Side-chain changes in an antibody Fv directed at a cytidylate kinase-like protein

The target is a cytidylate kinase-like family protein from Oscillospiraceae: MSHRIITIEREYASGGREIGEMIAERLGIPCYNREILQMASERCNVSMDYLETAEEAAPKSFLYTLMLTSSPTRTIEENLPLSDKVYIIETNIIRELAEKGDCVIVGRCASYILRDLENLFNVFIYADTKSRSERAVQEYHVDERRVEAMLRKIDKRRETFYSINTGGNWYDKDNYHLCLNSGALGLELCADIVVETAKKTIY

The starting binder is an antibody Fv: VH: QVQLVQSGAEVKKPGSSVKVSCKASGGTFNRLAVHWVRQAPGQGLEWIGRITTRFGRTNYNQKFKGRATITADKSTSTAYMELSSLRSEDTAVYYCARRASPLYYIFAYWGQGTLVTVSS VL: QIQLTQSPSSLSASVGDRVTITCSASSSIAELYWYQQKPGKAPKAWIYYGSNLESGVPSRFSGSGSGTDYTLTISSLQPEDFATYYCQQDKFHQRTFGGGTKVEIK

Modelled complex:
Amino acid sequence: MSHRIITIEREYASGGREIGEMIAERLGIPCYNREILQMASERCNVSMDYLETAEEAAPKSFLYTLMLTSSPTRTIEENLPLSDKVYIIETNIIRELAEKGDCVIVGRCASYILRDLENLFNVFIYADTKSRSERAVQEYHVDERRVEAMLRKIDKRRETFYSINTGGNWYDKDNYHLCLNSGALGLELCADIVVETAKKTIY
Amino acid sequence: QVQLVQSGAEVKKPGSSVKVSCKASGGTFNRLAVHWVRQAPGQGLEWIGRITTRFGRTNYNQKFKGRATITADKSTSTAYMELSSLRSEDTAVYYCARRASPLYYIFAYWGQGTLVTVSS
Amino acid sequence: QIQLTQSPSSLSASVGDRVTITCSASSSIAELYWYQQKPGKAPKAWIYYGSNLESGVPSRFSGSGSGTDYTLTISSLQPEDFATYYCQQDKFHQRTFGGGTKVEIK
Repeated sequence: MSHRIITIEREYASGGREIGEMIAERLGIPCYNREILQMASERCNVSMDYLETAEEAAPKSFLYTLMLTSSPTRTIEENLPLSDKVYIIETNIIRELAEKGDCVIVGRCASYILRDLENLFNVFIYADTKSRSERAVQEYHVDERRVEAMLRKIDKRRETFYSINTGGNWYDKDNYHLCLNSGALGLELCADIVVETAKKTIY
Repeated sequence: QVQLVQSGAEVKKPGSSVKVSCKASGGTFNRLAVHWVRQAPGQGLEWIGRITTRFGRTNYNQKFKGRATITADKSTSTAYMELSSLRSEDTAVYYCARRASPLYYIFAYWGQGTLVTVSS
Repeated sequence: QIQLTQSPSSLSASVGDRVTITCSASSSIAELYWYQQKPGKAPKAWIYYGSNLESGVPSRFSGSGSGTDYTLTISSLQPEDFATYYCQQDKFHQRTFGGGTKVEIK
């Protein structure tokens, strides 16, 4: 009846996305991250590149204009900041996914959006700067000279997106049921801990 | 079909506490959060707080912080709202309410209400 | 905490009249909800997402608006529509209601 949802918030390059995928594989359920942007793109009839640009770093005026032209005028306020409009669209998608079945959702303020759902297990993945820098350079092919600035930039953007849309603090441990240091524990053990804890709490 | 059935009316003195119950039937108790809303006579609606039943996490209207305590008992499918240090202005009908699904943030299910009268 | 201001606080109207009720938020909100309440009864869910009618709500009701300004409209008032209407929002873990608009028979 009530579906079981695991949410993953994470520091950039902590391996949180990878851990989310491992959890989903071990439980036999879908993992949503980039797919939410793809669904938002299809719903708004816009390219993925535009939404990624608008959500992560891009000028906000273009998505605002597009919402005026592609959405019913009754549902999106004309003067809302661009990040608010992306949040509204993703909120509706996340709520629909939670109604359809069990899943893992990475980022997107899912822990806040689904806050009334009782079978919700919220996780935060973090790691030391060194292990995050190594992953970003080696696995994500980030320029080694820019990696520490990129860690700060993306984490700050996630923190800002969270606070604007929820009024809370992204790093506040009270937002989560479980916080794991992937730099200390490794990705496999983090995934095991989440799977076993979910089996004993929401399954 | 979800039904929310509340405890009966209560008369209390200022300075005391009241604990109102809300029992869910016809569905699973632990599907979505239980909310509490009150309405003083001739006045509007005022949200008190909510609880998610599986982990017992609460969120309160800032106005009631320190006086309201919301709890749940999964074994009996019952939520409770306790209000302490009662004043005459706490005289109201107290409702429990729930959403029908994650899709709709509107309260689709309401209890019948519990009148709490605070008088000397 | 976001305040919702409903206007008017009460109104008198005749059967067949067009009635408009407003709800203004102190800052921009994404989603607004409407409830109908009759005396002695719990509120009933009426309109969600500002404009979508709940099951069983007559088509003479409509909702509109976005951001800070929302309206509920009854195109041709019927005897069963005499009630109090409340708006509600849920931003930042703080649900707030408007003060209500009482629709009375003239």

Binder residues are marked HC (heavy chain) or LC (light chain), unmarked residues belong to the target, and numbering is sequential along each chain. All structures and shifts in binding are computed, and none is measured.

The site centres on a stretch of target loop from Arg115 to Asn119. Its Asp116 is surrounded by HC His35, HC Arg50, HC Arg99 and LC Arg95, while Arg115 pairs with LC Asp90. On one side, a helix bearing target Ile88, Arg95 and Glu99 meets the light chain and CDR-H3. On the other, CDR-H2 reaches His177, Thr201 and Ile202. Each design is compared with the parent sequence, meaning the best one so far.

The first design changes HC Arg54 to Leu and HC Tyr105 to Asp. The arginine hydrogen-bonds to Asn119 and the Thr201 backbone, and the tyrosine lies against target Arg95 and Arg115. Relative to the parent sequence, the pair makes the Fv a far poorer predicted binder and is dropped. No reliable placement on the target emerges, so the contacts cannot show which change is responsible.

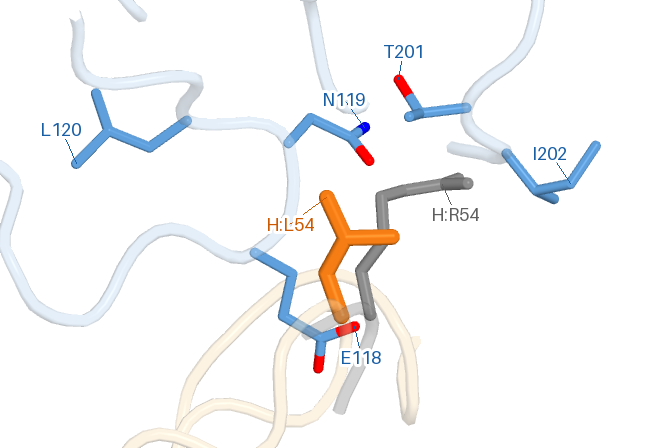
HC Arg54 to Leu, with the old side chain gray, the new one orange, and target residues including Asn119, Thr201 and Ile202 blue. These views use one predicted model apiece and draw its polar contacts as dashes; some don't hold up in repeat predictions, and the text doesn't count them.

The next design changes HC Leu32 to Tyr and HC Tyr105 to Ile. The leucine touches Asp116 and Leu117, while HC Tyr105 supplements its packing with hydrogen bonds to Arg115 and the Ile113 backbone. Modelled with the target, this variant is seemingly a stronger binder, and it becomes the parent sequence. HC Tyr32 rests on Leu117, and HC Ile105 only grazes target Arg95. Elsewhere, HC Arg54 gains a hydrogen bond to the Glu118 backbone, HC Phe55 reaches Phe121, and LC Arg95 no longer sits near the like-charged Arg115. The benefit may come from this broader resettling, though neither change can be credited alone.

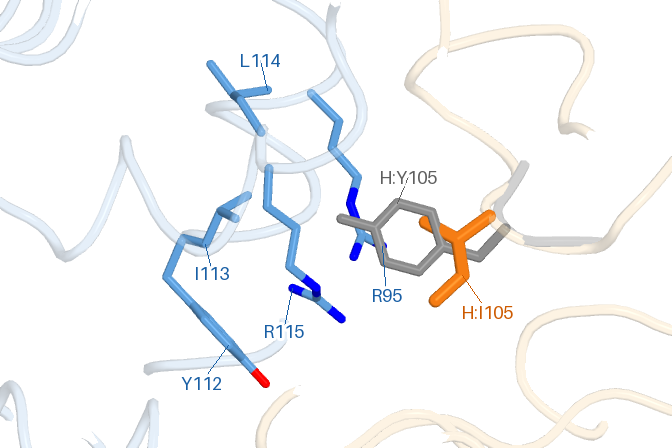
HC Tyr105 to Ile, beside target Arg95, Ile113 and Arg115.

HC Leu103, which lies against target Arg95 and Glu96, is changed to Trp. The Fv is now predicted to bind far less readily, so the leucine stays. The complex is too uncertain to interpret, but a bulky, rigid indole may not fit against the helix.

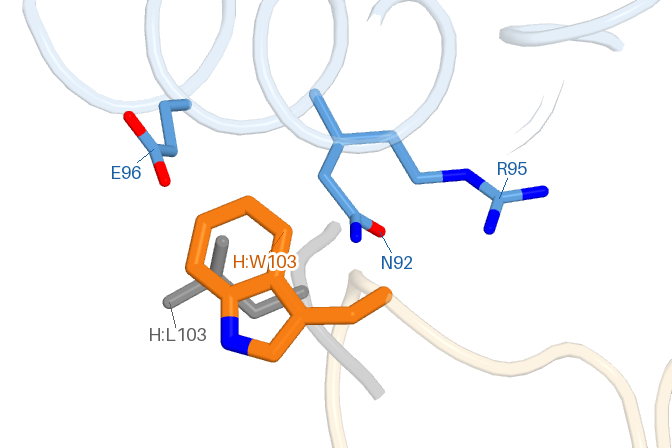
HC Leu103 to Trp, with target Asn92, Arg95 and Glu96.

Changing LC Glu31 to Asp shortens a side chain that forms a salt bridge with target Arg95. Once this is done, the Fv is expected to grip far more loosely than the parent sequence, which is retained. No dependable binding arrangement is found. Since the charge is preserved, the likely issue is reach, with Asp one methylene short.

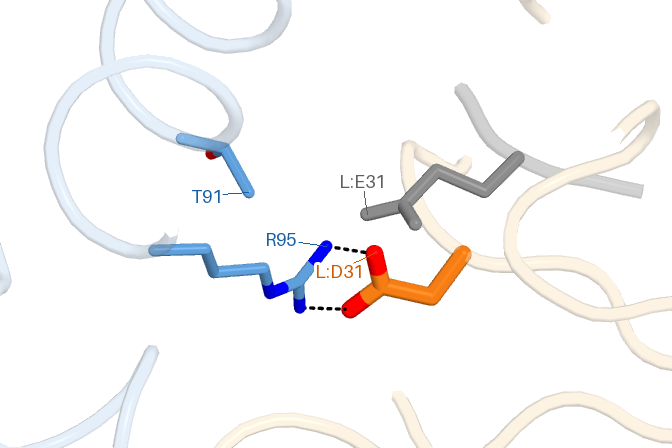
LC Glu31 to Asp, near target Thr91 and Arg95.

HC Phe55 nestles among Phe121, His177, Thr201 and Ile202, and is changed to Tyr. It seems from the prediction that this variant binds far less strongly than the parent sequence, and it is set aside. Its position on the target is unresolved. The added hydroxyl plausibly crowds a largely nonpolar pocket or is buried without a partner.

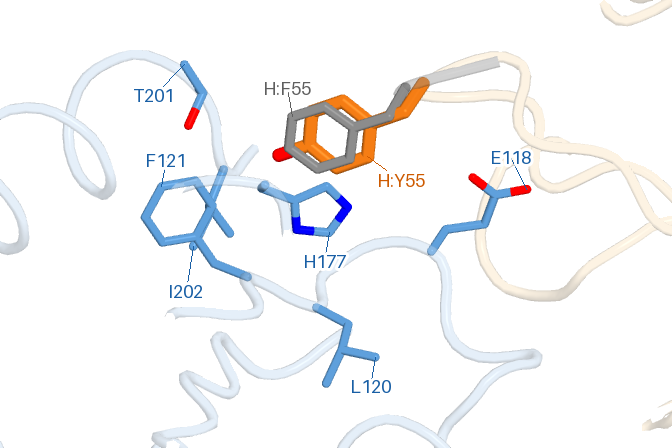
HC Phe55 to Tyr, among target Phe121, His177, Thr201 and Ile202.

Another design changes HC Ile105 to Glu and LC Ile29 to Phe. These isoleucines just brush target Arg95 and Leu80, respectively. Relative to the parent sequence, the changes make a poorer predicted binder, and neither is kept. HC Glu105 forms salt bridges with target Arg95 and Arg115, but LC Phe29 finds no lasting contact, and LC Arg95 loses its bridge to Asp116. The new ion pairs may not repay the cost of stripping water from a carboxylate, or the phenylalanine may disturb its own loop.

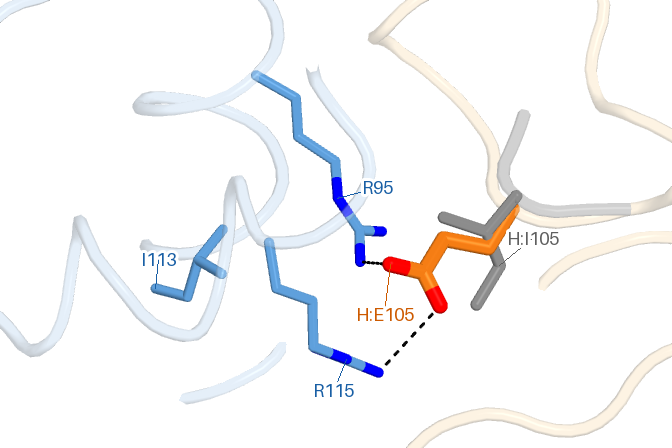
HC Ile105 to Glu, with target Arg95, Ile113 and Arg115.

HC Pro102, in contact with Ala98 and Glu99, is changed to Tyr. In the modelled complex this variant appears to be a stronger binder, and it is carried forward. The tyrosine keeps those contacts, extends to His3 and Leu117, and hydrogen-bonds to the His3 backbone. It probably fills space between the helix, the central loop and the target's N-terminus that proline cannot reach.

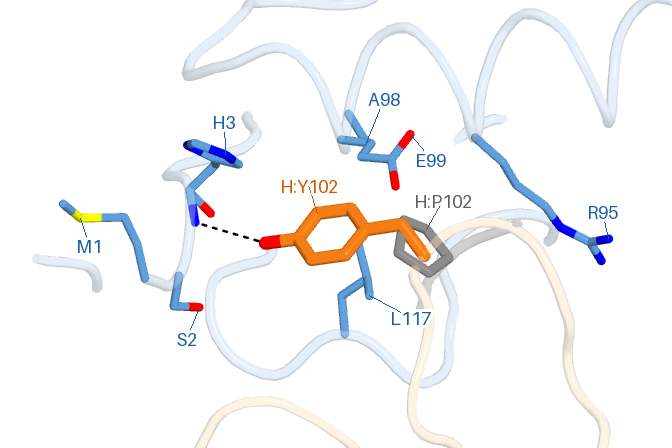
HC Pro102 to Tyr, amid target His3, Ala98, Glu99 and Leu117.

The following design changes HC Tyr32 to Phe and LC Ala30 to Ile. The old residues touch Leu117 and Ile88, respectively. The Fv is now computed to bind more readily, and both changes enter the parent sequence. HC Phe32 still rests on Leu117, while LC Ile30 spreads across Asp84, Tyr87 and Ile88. Wider coverage of the helix is a reasonable explanation, although removing the hydroxyl at HC 32 may also contribute.

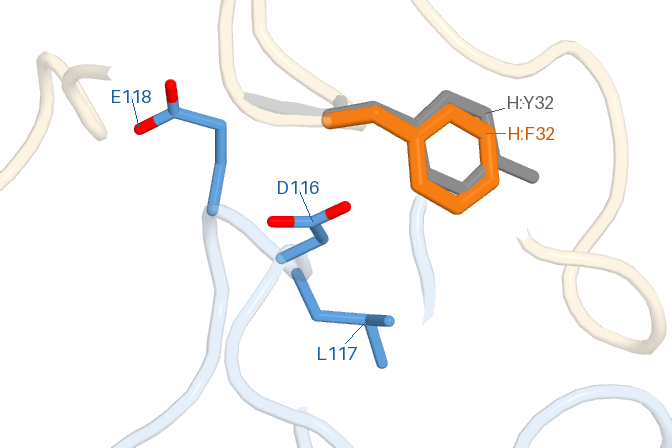
HC Tyr32 to Phe, beside target Asp116, Leu117 and Glu118.

LC Ile30, on that helical patch, is next changed to Met, together with LC Tyr49 to Gln. The tyrosine hydrogen-bonds to target Asn92 and Arg95. With these changes made, the Fv is expected to grip about as tightly as the parent sequence, which stands. LC Met30 covers the same residues, and LC Gln49 bonds only to Asn92. This suggests that the patch accepts another sizeable nonpolar side chain and that the tyrosine's bond to target Arg95 is dispensable here.

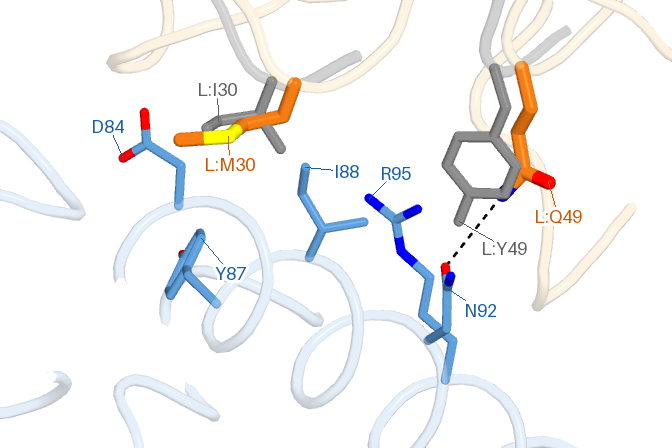
LC Ile30 to Met and LC Tyr49 to Gln, along target Asp84, Tyr87, Ile88, Asn92 and Arg95.

A further design changes HC Arg99 to Ile and LC Glu31 to Gly. The arginine forms a salt bridge with Asp116 while lying near the positive charge of target Arg95, the glutamate's partner. The modelled variant seems to bind less strongly than the parent sequence and is not kept. HC Ile99 still touches Asp116, but LC Gly31 has no stable contact. Asp116 also loses its contacts with HC Thr52 and LC Arg95, while HC Ile105 settles against target Arg95. Lost charge pairing probably outweighs the added packing.

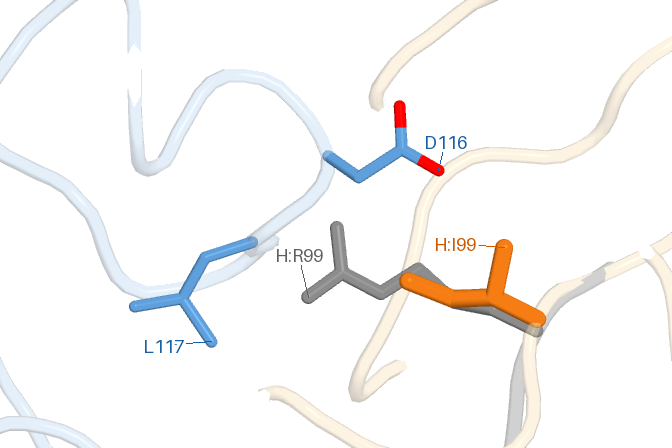
HC Arg99 to Ile, next to target Asp116 and Leu117.

HC Arg99, paired with Asp116, is then changed to His on its own. Relative to the parent sequence, this makes a far poorer predicted binder, so the arginine remains. HC His99 touches and hydrogen-bonds to Asp116, HC Leu103 leaves Glu99, and LC Ser66 meets Leu80. A mostly neutral histidine presumably cannot replace the salt bridge. The contacts do not explain why it fares worse than the preceding double change.

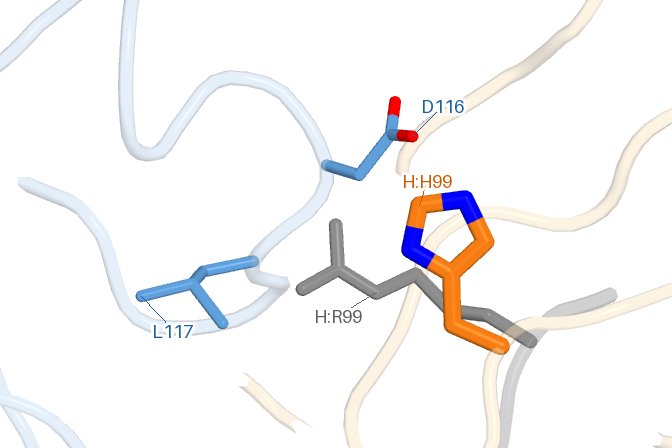
HC Arg99 to His, next to target Asp116 and Leu117.

The next design changes HC Asn30 to Ser and HC Thr53 to Ser. The asparagine skims Ser2, Glu118 and Asn119, and the threonine hydrogen-bonds to Glu118 through backbone and side chain. Modelled in complex, the variant is seemingly no different as a binder, and the parent sequence is unchanged. HC Ser30 skims Glu118, and HC Ser53 preserves the threonine's bonds, so the lost methyl group probably matters little.

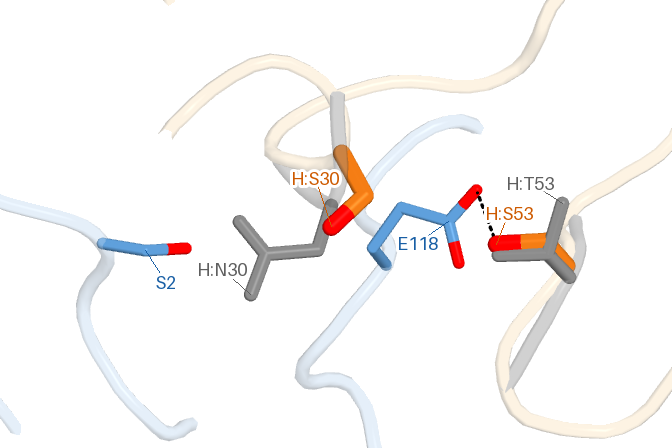
HC Thr53 to Ser and HC Asn30 to Ser, with target Ser2 and Glu118.

LC Glu31 to Gly is now combined with LC His93 to Phe. The glutamate pairs with target Arg95, and the histidine lies against Tyr112 and Arg115. This Fv is predicted to bind far less readily and is discarded. LC Phe93 keeps the same neighbours, while LC Gly31 gives up the salt bridge. That loss likely contributes, but a cost from replacing the polar histidine cannot be excluded.

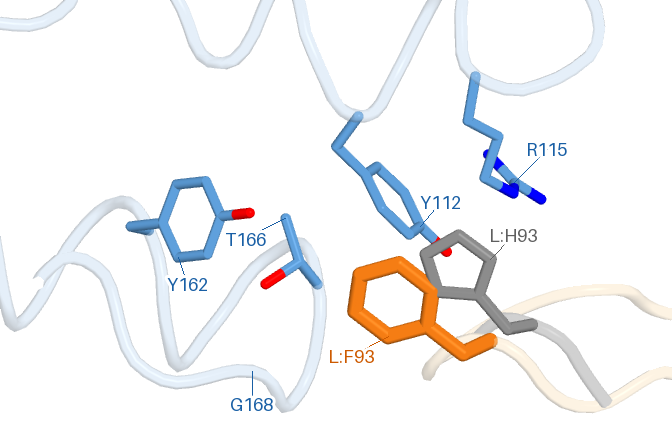
LC His93 to Phe, near target Tyr112, Arg115 and Thr166.

In CDR-H2, HC Arg54 is changed to Lys and HC Arg57 to Gln. The former touches Ile202 and hydrogen-bonds to Glu118, Asn119 and the Thr201 backbone, and the latter bonds to the Asp174 backbone. Once both are replaced, the Fv is expected to grip about as tightly as the parent sequence, which is kept. HC Lys54 loses only the Thr201 bond, and HC Gln57 switches to His177. These positions appear to tolerate other long polar side chains.

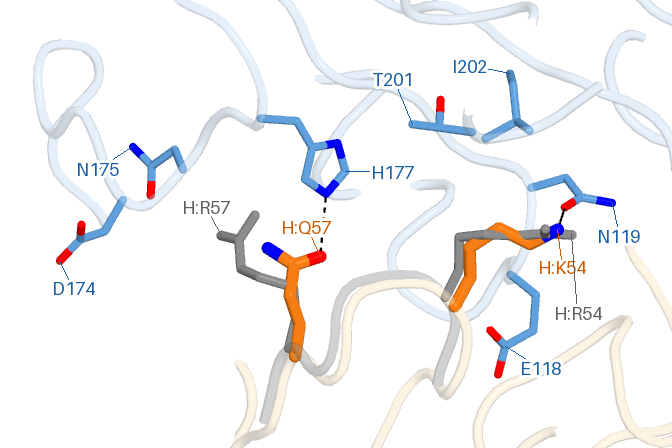
HC Arg54 to Lys and HC Arg57 to Gln, with target Asn119, Asp174, His177 and Thr201.

The best design overall carries HC Phe32, HC Tyr102, HC Ile105 and LC Ile30, and is predicted to bind far better than the starting Fv: VH: QVQLVQSGAEVKKPGSSVKVSCKASGGTFNRFAVHWVRQAPGQGLEWIGRITTRFGRTNYNQKFKGRATITADKSTSTAYMELSSLRSEDTAVYYCARRASYLYIIFAYWGQGTLVTVSS VL: QIQLTQSPSSLSASVGDRVTITCSASSSIIELYWYQQKPGKAPKAWIYYGSNLESGVPSRFSGSGSGTDYTLTISSLQPEDFATYYCQQDKFHQRTFGGGTKVEIK

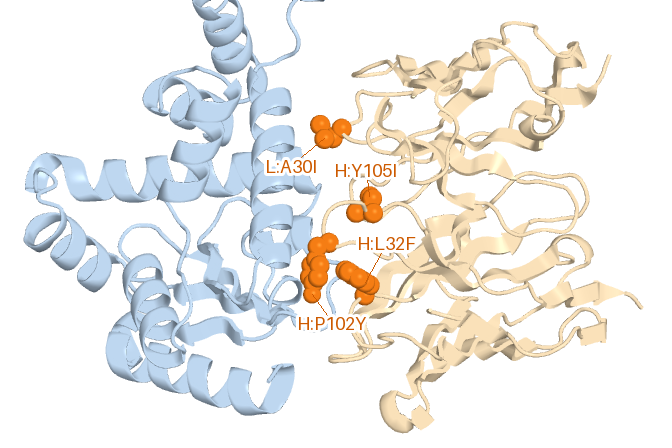
The whole final complex, with the target pale blue, the binder pale orange, and side chains that differ from the start as orange spheres.

Against this target, the predictions favor matched charges at the centre of the site. Asp116 takes HC Arg99 alongside HC Arg50, HC His35 and LC Arg95, Arg115 takes LC Asp90, and target Arg95 takes a full-length glutamate at LC 31. Of these binder positions, only HC 99 and LC 31 are varied, so the case for the others rests on modelled contacts.

Around that centre, the predictions favor fitted packing: Phe at HC 55, Leu at HC 103 and Tyr at HC 102. Paired changes also support an aromatic ring at HC 32, Ile at HC 105, and Ile or Met at LC 30. Polar alternatives seem acceptable at HC 30, 53, 54 and 57 and at LC 49. The predictions argue against shortening LC Glu31, replacing HC Arg99, enlarging HC Phe55 or HC Leu103 and, less certainly, placing an acid at HC 105, even where it makes new salt bridges.